Scientist: A lone tyrosine stands out among the leucines, glutamines and glutamates of this mostly helical site on prefoldin subunit beta from Aquificota. The target is: MNNQPTLSESLVLQLQLVRAELEQLERVKEFLKKLEPGRKIYINLGEVMAESNYLEAMQYLEEKEKELRALLLELESKVSASQFKV

The starting nanobody, numbered sequentially like the target, is: QVQLQESGGGLVQAGGSLRLTCALSERLGGAYALGWFRQPPGKEREFVASLVVRHDGPHYTDSVKGRFTISRDNAENTLYLQMNSLKTEDTAVYYCAAYRYSLGLGDFSHIYWGQGTQVTVSS

Modelled complex:
Amino acid sequence: MNNQPTLSESLVLQLQLVRAELEQLERVKEFLKKLEPGRKIYINLGEVMAESNYLEAMQYLEEKEKELRALLLELESKVSASQFKV
Amino acid sequence: QVQLQESGGGLVQAGGSLRLTCALSERLGGAYALGWFRQPPGKEREFVASLVVRHDGPHYTDSVKGRFTISRDNAENTLYLQMNSLKTEDTAVYYCAAYRYSLGLGDFSHIYWGQGTQVTVSS
Repeated sequence: MNNQPTLSESLVLQLQLVRAELEQLERVKEFLKKLEPGRKIYINLGEVMAESNYLEAMQYLEEKEKELRALLLELESKVSASQFKV
Repeated sequence: QVQLQESGGGLVQAGGSLRLTCALSERLGGAYALGWFRQPPGKEREFVASLVVRHDGPHYTDSVKGRFTISRDNAENTLYLQMNSLKTEDTAVYYCAAYRYSLGLGDFSHIYWGQGTQVTVSS
């Protein structure tokens, strides 16, 4: 048998990461709300860093939150189905 | 490509201790989850412990709570599993795993596994 993880093994790590990321997102949004006007903000897009501003950064974080919350619901549904099946 | 290398397994008497080490071949940027799984003889692989980098909230399966401790060395890019009060039921091949989710582009990072290290607990 190869050493690939099962679906349920992957879900454990994925859920923990997604929940932690959502908590961090909330902290970042609260930090941005307290940032002095005019301070430079950069968004890390992975391959590049992009200069931004408060409104753009908040919009980016809100879209990221939507993605994470949708993923969280999907993962929680899969965990419930797995526990019921087991 | 991240590679994981487990070490520290071996033969130990019940009541003894072992410390497993998992070296990651490179530092993972951002947030990621790390975990230990084990496969007892003739059984399916099962979750043991996990933590999320940048957060202090380890999780444990019930049968190891109070006996096992998962930790990470920030400087050495290394995951540990301290196993105390070992029981014969803890006999298994232990695997470390890492998962990274890449946000903002809808892309998912791979889950990575080590090759395993054998832990044998004799009575």

Colleague: Its placement on the target is uncertain. Every structure and binding verdict here is computed rather than measured.

Scientist: How would you classify the nanobody variant with A31→G in CDR1 and R54→I in CDR2?

Colleague: Affinity-reducing, by prediction. It sheds a methyl group and a positive charge, but neither design docks reliably, so contacts offer no explanation. The start remains the working design.

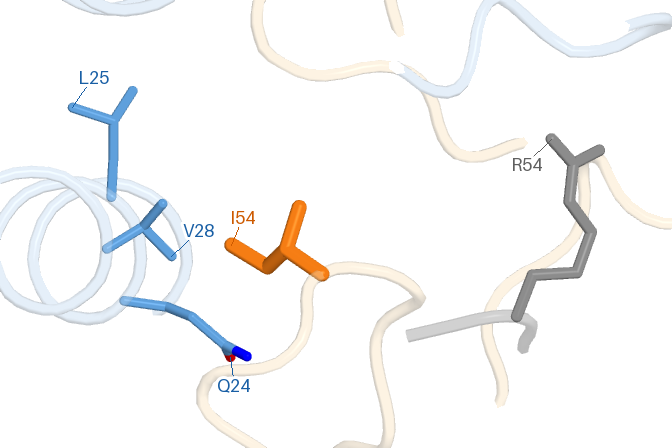
R54→I near target Q24, L25 and V28, with the old binder overlaid on the new pose, old side chain gray, new orange and target blue. The close-ups each come from a single predicted structure, whose polar contacts are dashed; the discussion ignores those that don't recur across predictions.

Scientist: How does S50→D in CDR2 with Y99→P in CDR3 fare?

Colleague: Worse, in the model. An added charge or proline's backbone constraint could be responsible, but the pose stays unresolved.

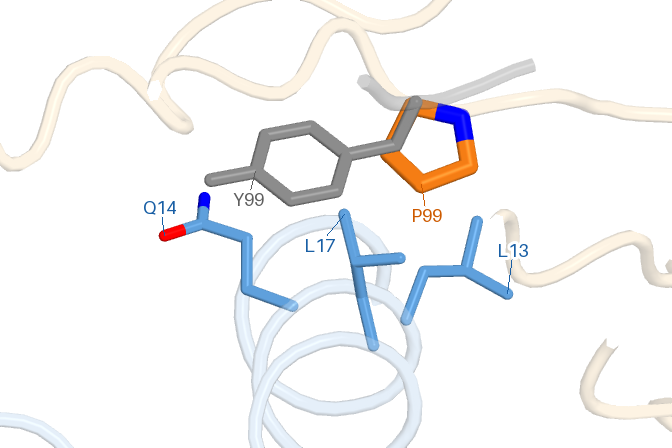
Y99→P near target L13, Q14 and L17.

Scientist: Would G35→Y in CDR1 with L105→K in CDR3 make binding worse or better?

Colleague: Worse, as computed. One mutation adds bulk and the other charges a hydrophobic position, with no trustworthy pose to separate their effects.

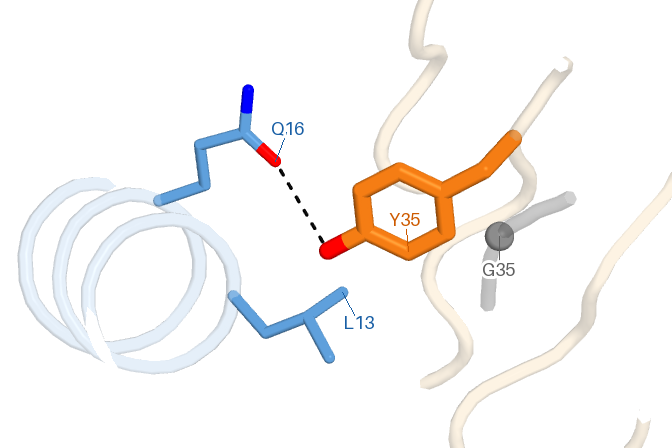
G35→Y near target L13 and Q16.

Scientist: Is Y101→K with G104→R, both in CDR3, stronger or weaker?

Colleague: Neither; predicted binding is equivalent, so the start stays. A pose does emerge, with K101 forming a salt bridge to target E21, though nearby target K64 may repel it. R104 finds no lasting partner.

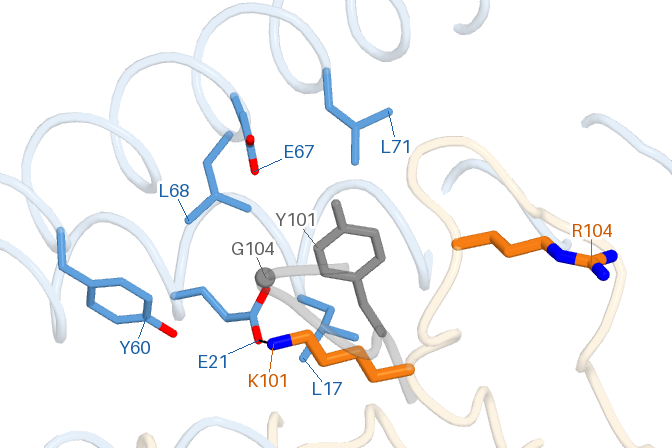
Y101→K and G104→R near target E21, Y60 and E67.

Scientist: Does S50→D with Y99→L gain or lose affinity?

Colleague: It is predicted to lose affinity, again without a dependable pose. Both variants carrying D50 lose, but each also alters position 99.

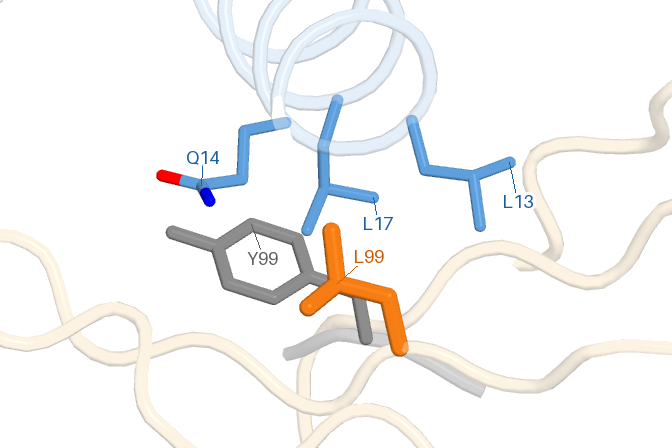
Y99→L near target L13, Q14 and L17.

Scientist: Would Y32→S in CDR1 with H55→F in CDR2 bind better or worse?

Colleague: About the same, by prediction, and neither is kept. One loop loses a ring and the other becomes more hydrophobic, while docking remains uncertain.

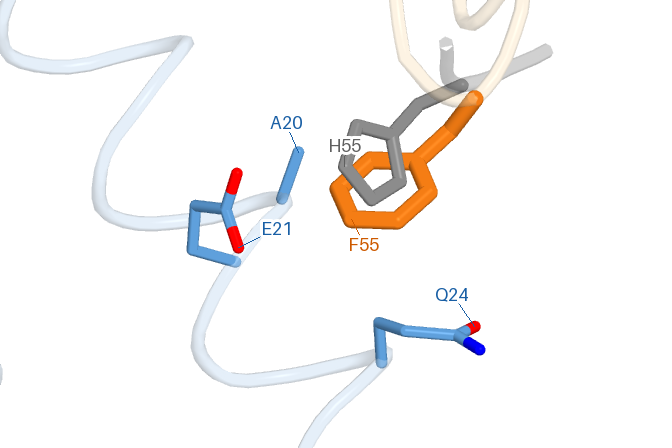
H55→F near target A20, E21 and Q24, with the old binder overlaid on the new pose.

Scientist: Where does Y32→D with R54→Q fall?

Colleague: It is predicted to reduce affinity. Both mutations make the binder more negative, which may suit this glutamate-rich site poorly, but no reliable pose supports that.

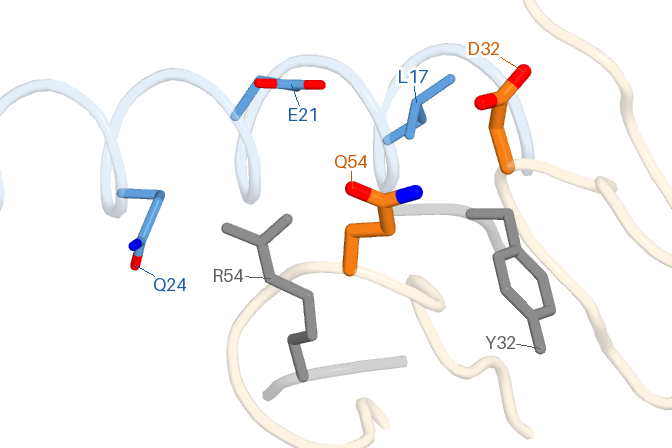
Y32→D and R54→Q near target L17, E21 and Q24.

Scientist: How does Y99→V with G106→S, both in CDR3, compare?

Colleague: It fares better in the model and becomes the working design. A credible pose appears, with V99 against target L13, while S106 makes no persistent contact. Compact, hydrophobic valine plausibly fits beside that leucine, though serine could help by shaping the loop.

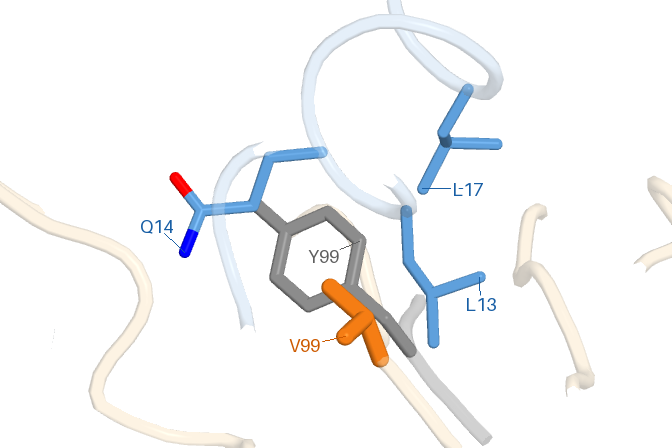
Y99→V near target L13, Q14 and L17.

Scientist: Would Y101→L with F108→K in CDR3 help or hurt?

Colleague: Neither, as computed, so we keep neither. Y101 lies against target L17, L68 and L71, whereas leucine meets L17 and E21. K108 gives up phenylalanine's contacts with target Q14 and L71, at no evident net cost.

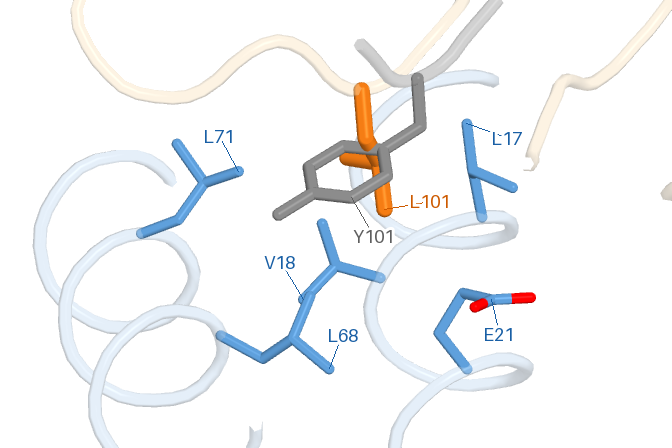
Y101→L near target L17, E21, L68 and L71.

Scientist: Stronger or weaker with Y32→S and, in CDR3, S109→L?

Colleague: Stronger, by prediction, and both carry forward. Position 32 only grazes target L17 either way, but L109 reaches target Q14, where serine had no stable contact. That packing may be the gain, since Y32→S appeared earlier in a neutral pair, although binder V52 and Y101 both leave L17.

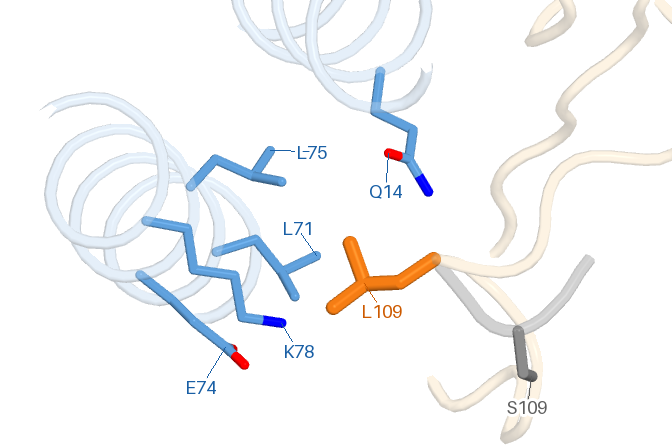
S109→L near target Q14, L71 and L75, with the old binder overlaid on the new pose.

Scientist: Does R100→V with F108→W in CDR3 gain affinity or lose it?

Colleague: It loses predicted affinity. R100's light touch on target L17 disappears, and tryptophan fails to retain F108's packing against target L71. A larger ring need not make more contact.

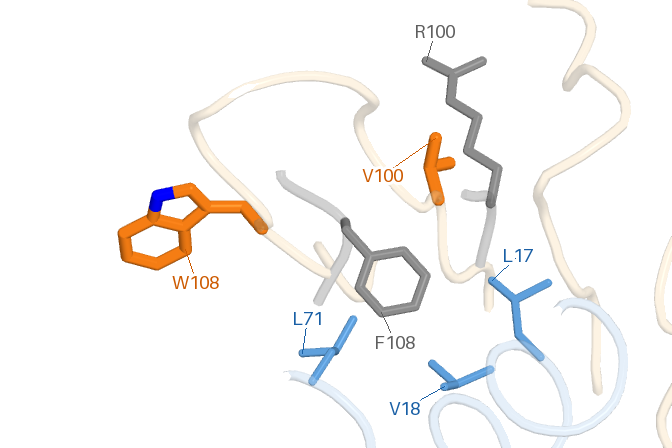
F108→W and R100→V near target L17, V18 and L71.

Scientist: Would G35→S with G104→R bind better or worse?

Colleague: Far worse, in the model. In the working design, G35 brushes target L13 and G104's backbone hydrogen-bonds to target E67; the variant has no convincing pose. Either glycine might supply necessary room or flexibility.

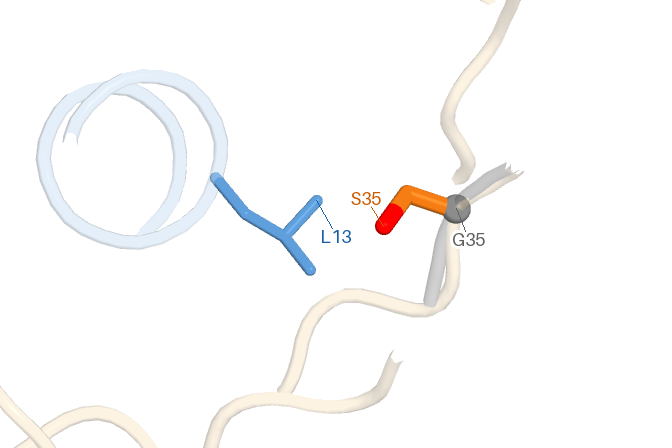
G35→S near target L13, with the variant overlaid on the earlier pose.

Scientist: How would you class Y101→L with D107→V in CDR3?

Colleague: Affinity-enhancing, by prediction, making it the working design. Y101's hydrogen bond to target E67 goes, and L101 rests on target L17, E21 and L68. Unlike the disengaged aspartate, V107 packs against E67 and L68 and bonds to E67 through its backbone. Binder L103 also gains L68, and G104 bonds to target Y60. Removing an acid near E67 may let the loop settle, though the credit is shared.

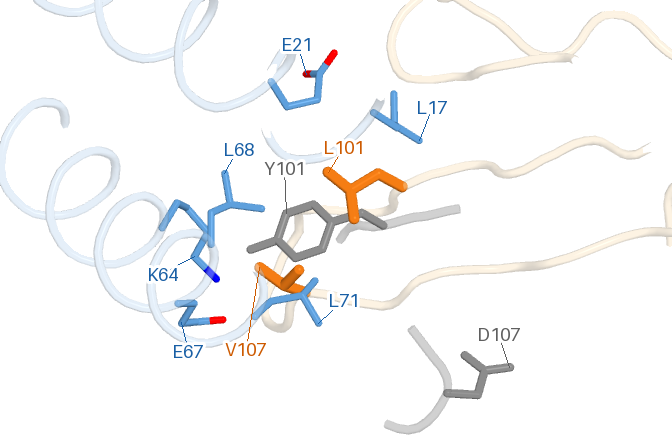
Y101→L and D107→V near target L17, E21, E67 and L68.

Scientist: How does G35→L with G104→K fare?

Colleague: Much worse, as modelled. L35 presses on target L13, and K104 adds target L45 and G46 while keeping the backbone bonds to Y60 and K64. But binder F47, V52 and W113 lose target V12, Q16 and E9, respectively, suggesting that added bulk displaces the nanobody.

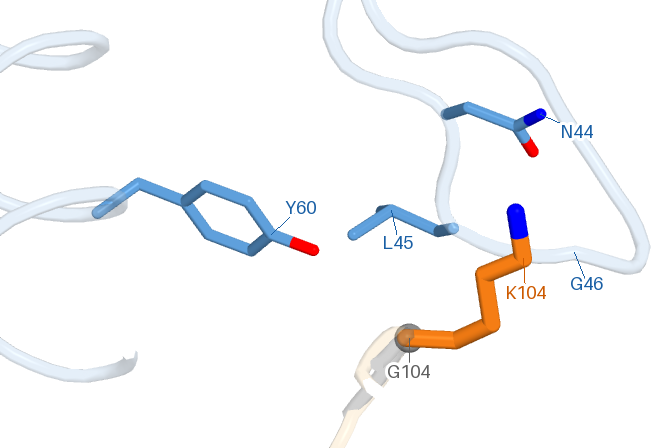
G104→K near target N44, L45, G46 and Y60.

Scientist: Would G35→W with L103→T in CDR3 improve or weaken binding?

Colleague: It is predicted to weaken it greatly. W35 reaches target S10 and L13, but T103 only skims Y60 and K64, losing leucine's L68 packing and backbone bond to K64. Binder R45, F47 and S50 also lose contacts, perhaps through crowding at 35.

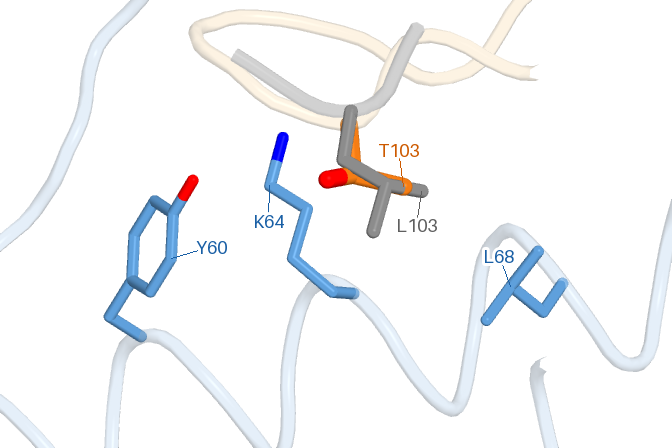
L103→T near target Y60, K64 and L68.

Scientist: Is A31→S with H55→D a stronger binder or a weaker one?

Colleague: Equivalent, by prediction, and not adopted. Serine replaces alanine's packing on target E21 with a hydrogen bond, while D55 loosens histidine's contact with target A20. Binder V52 picks up A20, possibly compensating.

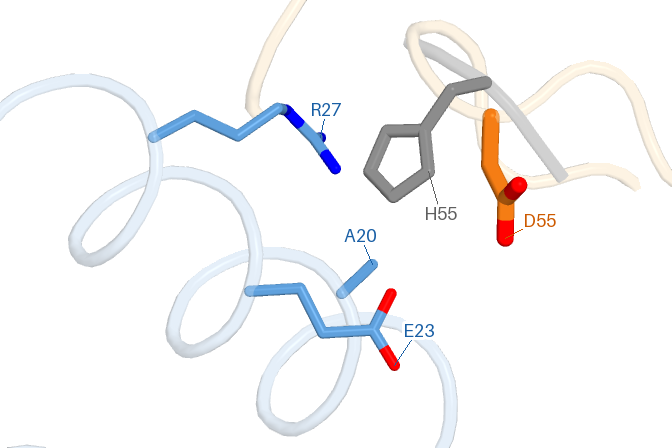
H55→D near target A20, E23 and R27.

Scientist: Is affinity gained or lost with A33→Y in CDR1 and V99→W?

Colleague: Predicted affinity falls sharply. A33 and V99 both sit against target L13, with V99 also touching Q14 and L17. With two large rings there, the pose becomes unreliable, probably for lack of space.

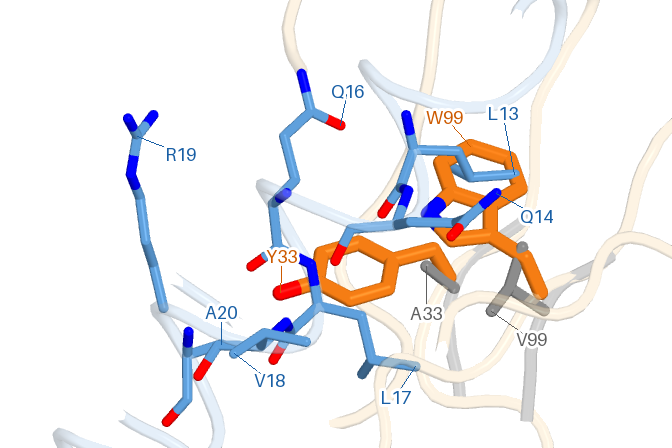
V99→W and A33→Y near target L13, Q14 and L17, with the variant overlaid on the earlier pose.

Scientist: Would V52→W in CDR2 with A97→F in CDR3 bind better or worse?

Colleague: About the same in the model, so the working design stands. W52 keeps target Q16 and adds L17, and F97 turns a glancing L13 contact into packing. Binder F37 and F47 gain target E9, but A33 loses L13 and R45 loses P5 and E9, so the trades may cancel.

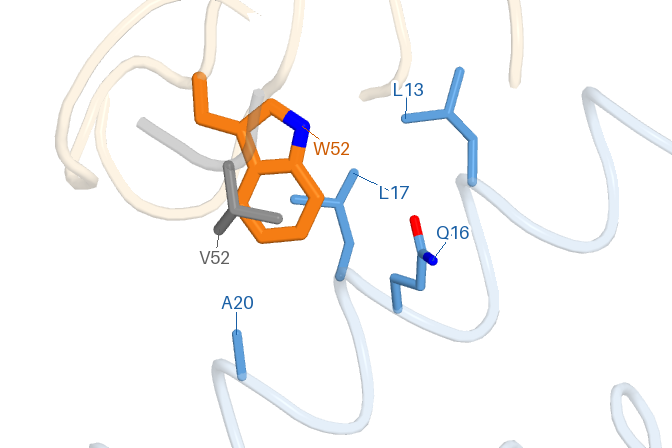
V52→W near target L13, Q16, L17 and A20.

Scientist: How would you classify H55→D with V99→Y?

Colleague: Strongly affinity-reducing, by prediction. D55 leaves target A20 and approaches the like-charged E23. Y99 keeps target L13 and Q14 but misses L17, and binder L109 loses target L71. Since H55→D was tolerated alongside A31→S, tyrosine is the likelier cause.

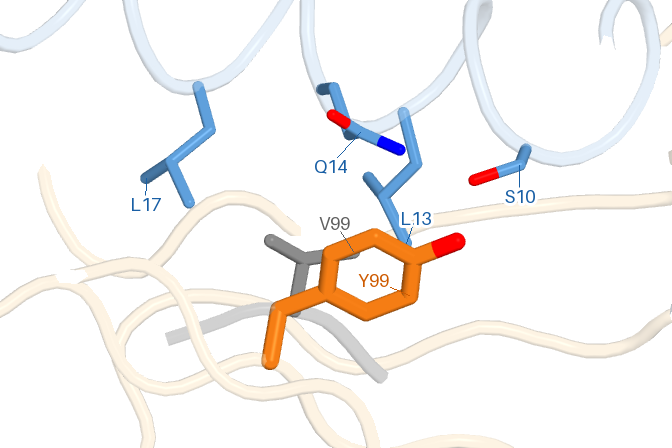
V99→Y near target S10, L13, Q14 and L17.

Scientist: Which design is best overall?

Colleague: The one carrying Y32→S, Y99→V, Y101→L, G106→S, D107→V and S109→L. It is predicted to bind far better than the start, with moderate confidence in the interface. Its sequence is: QVQLQESGGGLVQAGGSLRLTCALSERLGGASALGWFRQPPGKEREFVASLVVRHDGPHYTDSVKGRFTISRDNAENTLYLQMNSLKTEDTAVYYCAAVRLSLGLSVFLHIYWGQGTQVTVSS

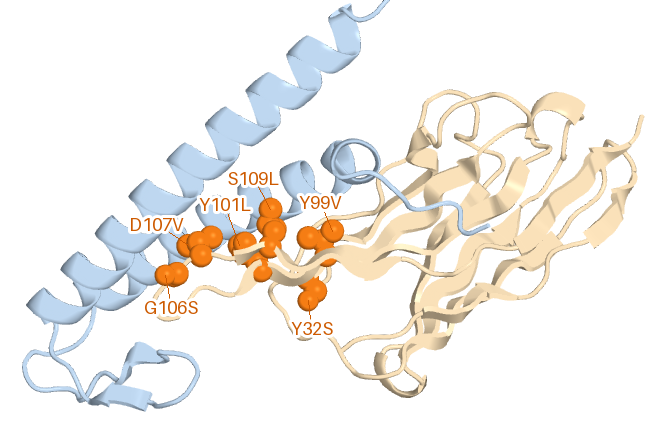
The final complex, target pale blue and binder pale orange, with side chains that differ from the start as orange spheres.

Scientist: What does this target want from a binder?

Colleague: The predictions favor aliphatic CDR3 side chains along its helices: V99 against target L13, Q14 and L17, L101 bridging L17 and L68, L103 and V107 on L68, and L109 on Q14 and L71. That loop's backbone hydrogen-bonds to target Y60, K64 and E67.

Around this core, binder R45 and R54 pair with target E9 and E21, S50 hydrogen-bonds to Q16, and framework F37, F47 and W113 cover the stretch from target P5 to L13.

The predictions also favor keeping binder position 33 small and 35 and 104 as glycine, while avoiding aromatics at 99 and acids at 50 and 107. Every mutation came paired, so these preferences are inferences. Above all, they argue against bulk that wins one contact while displacing several others.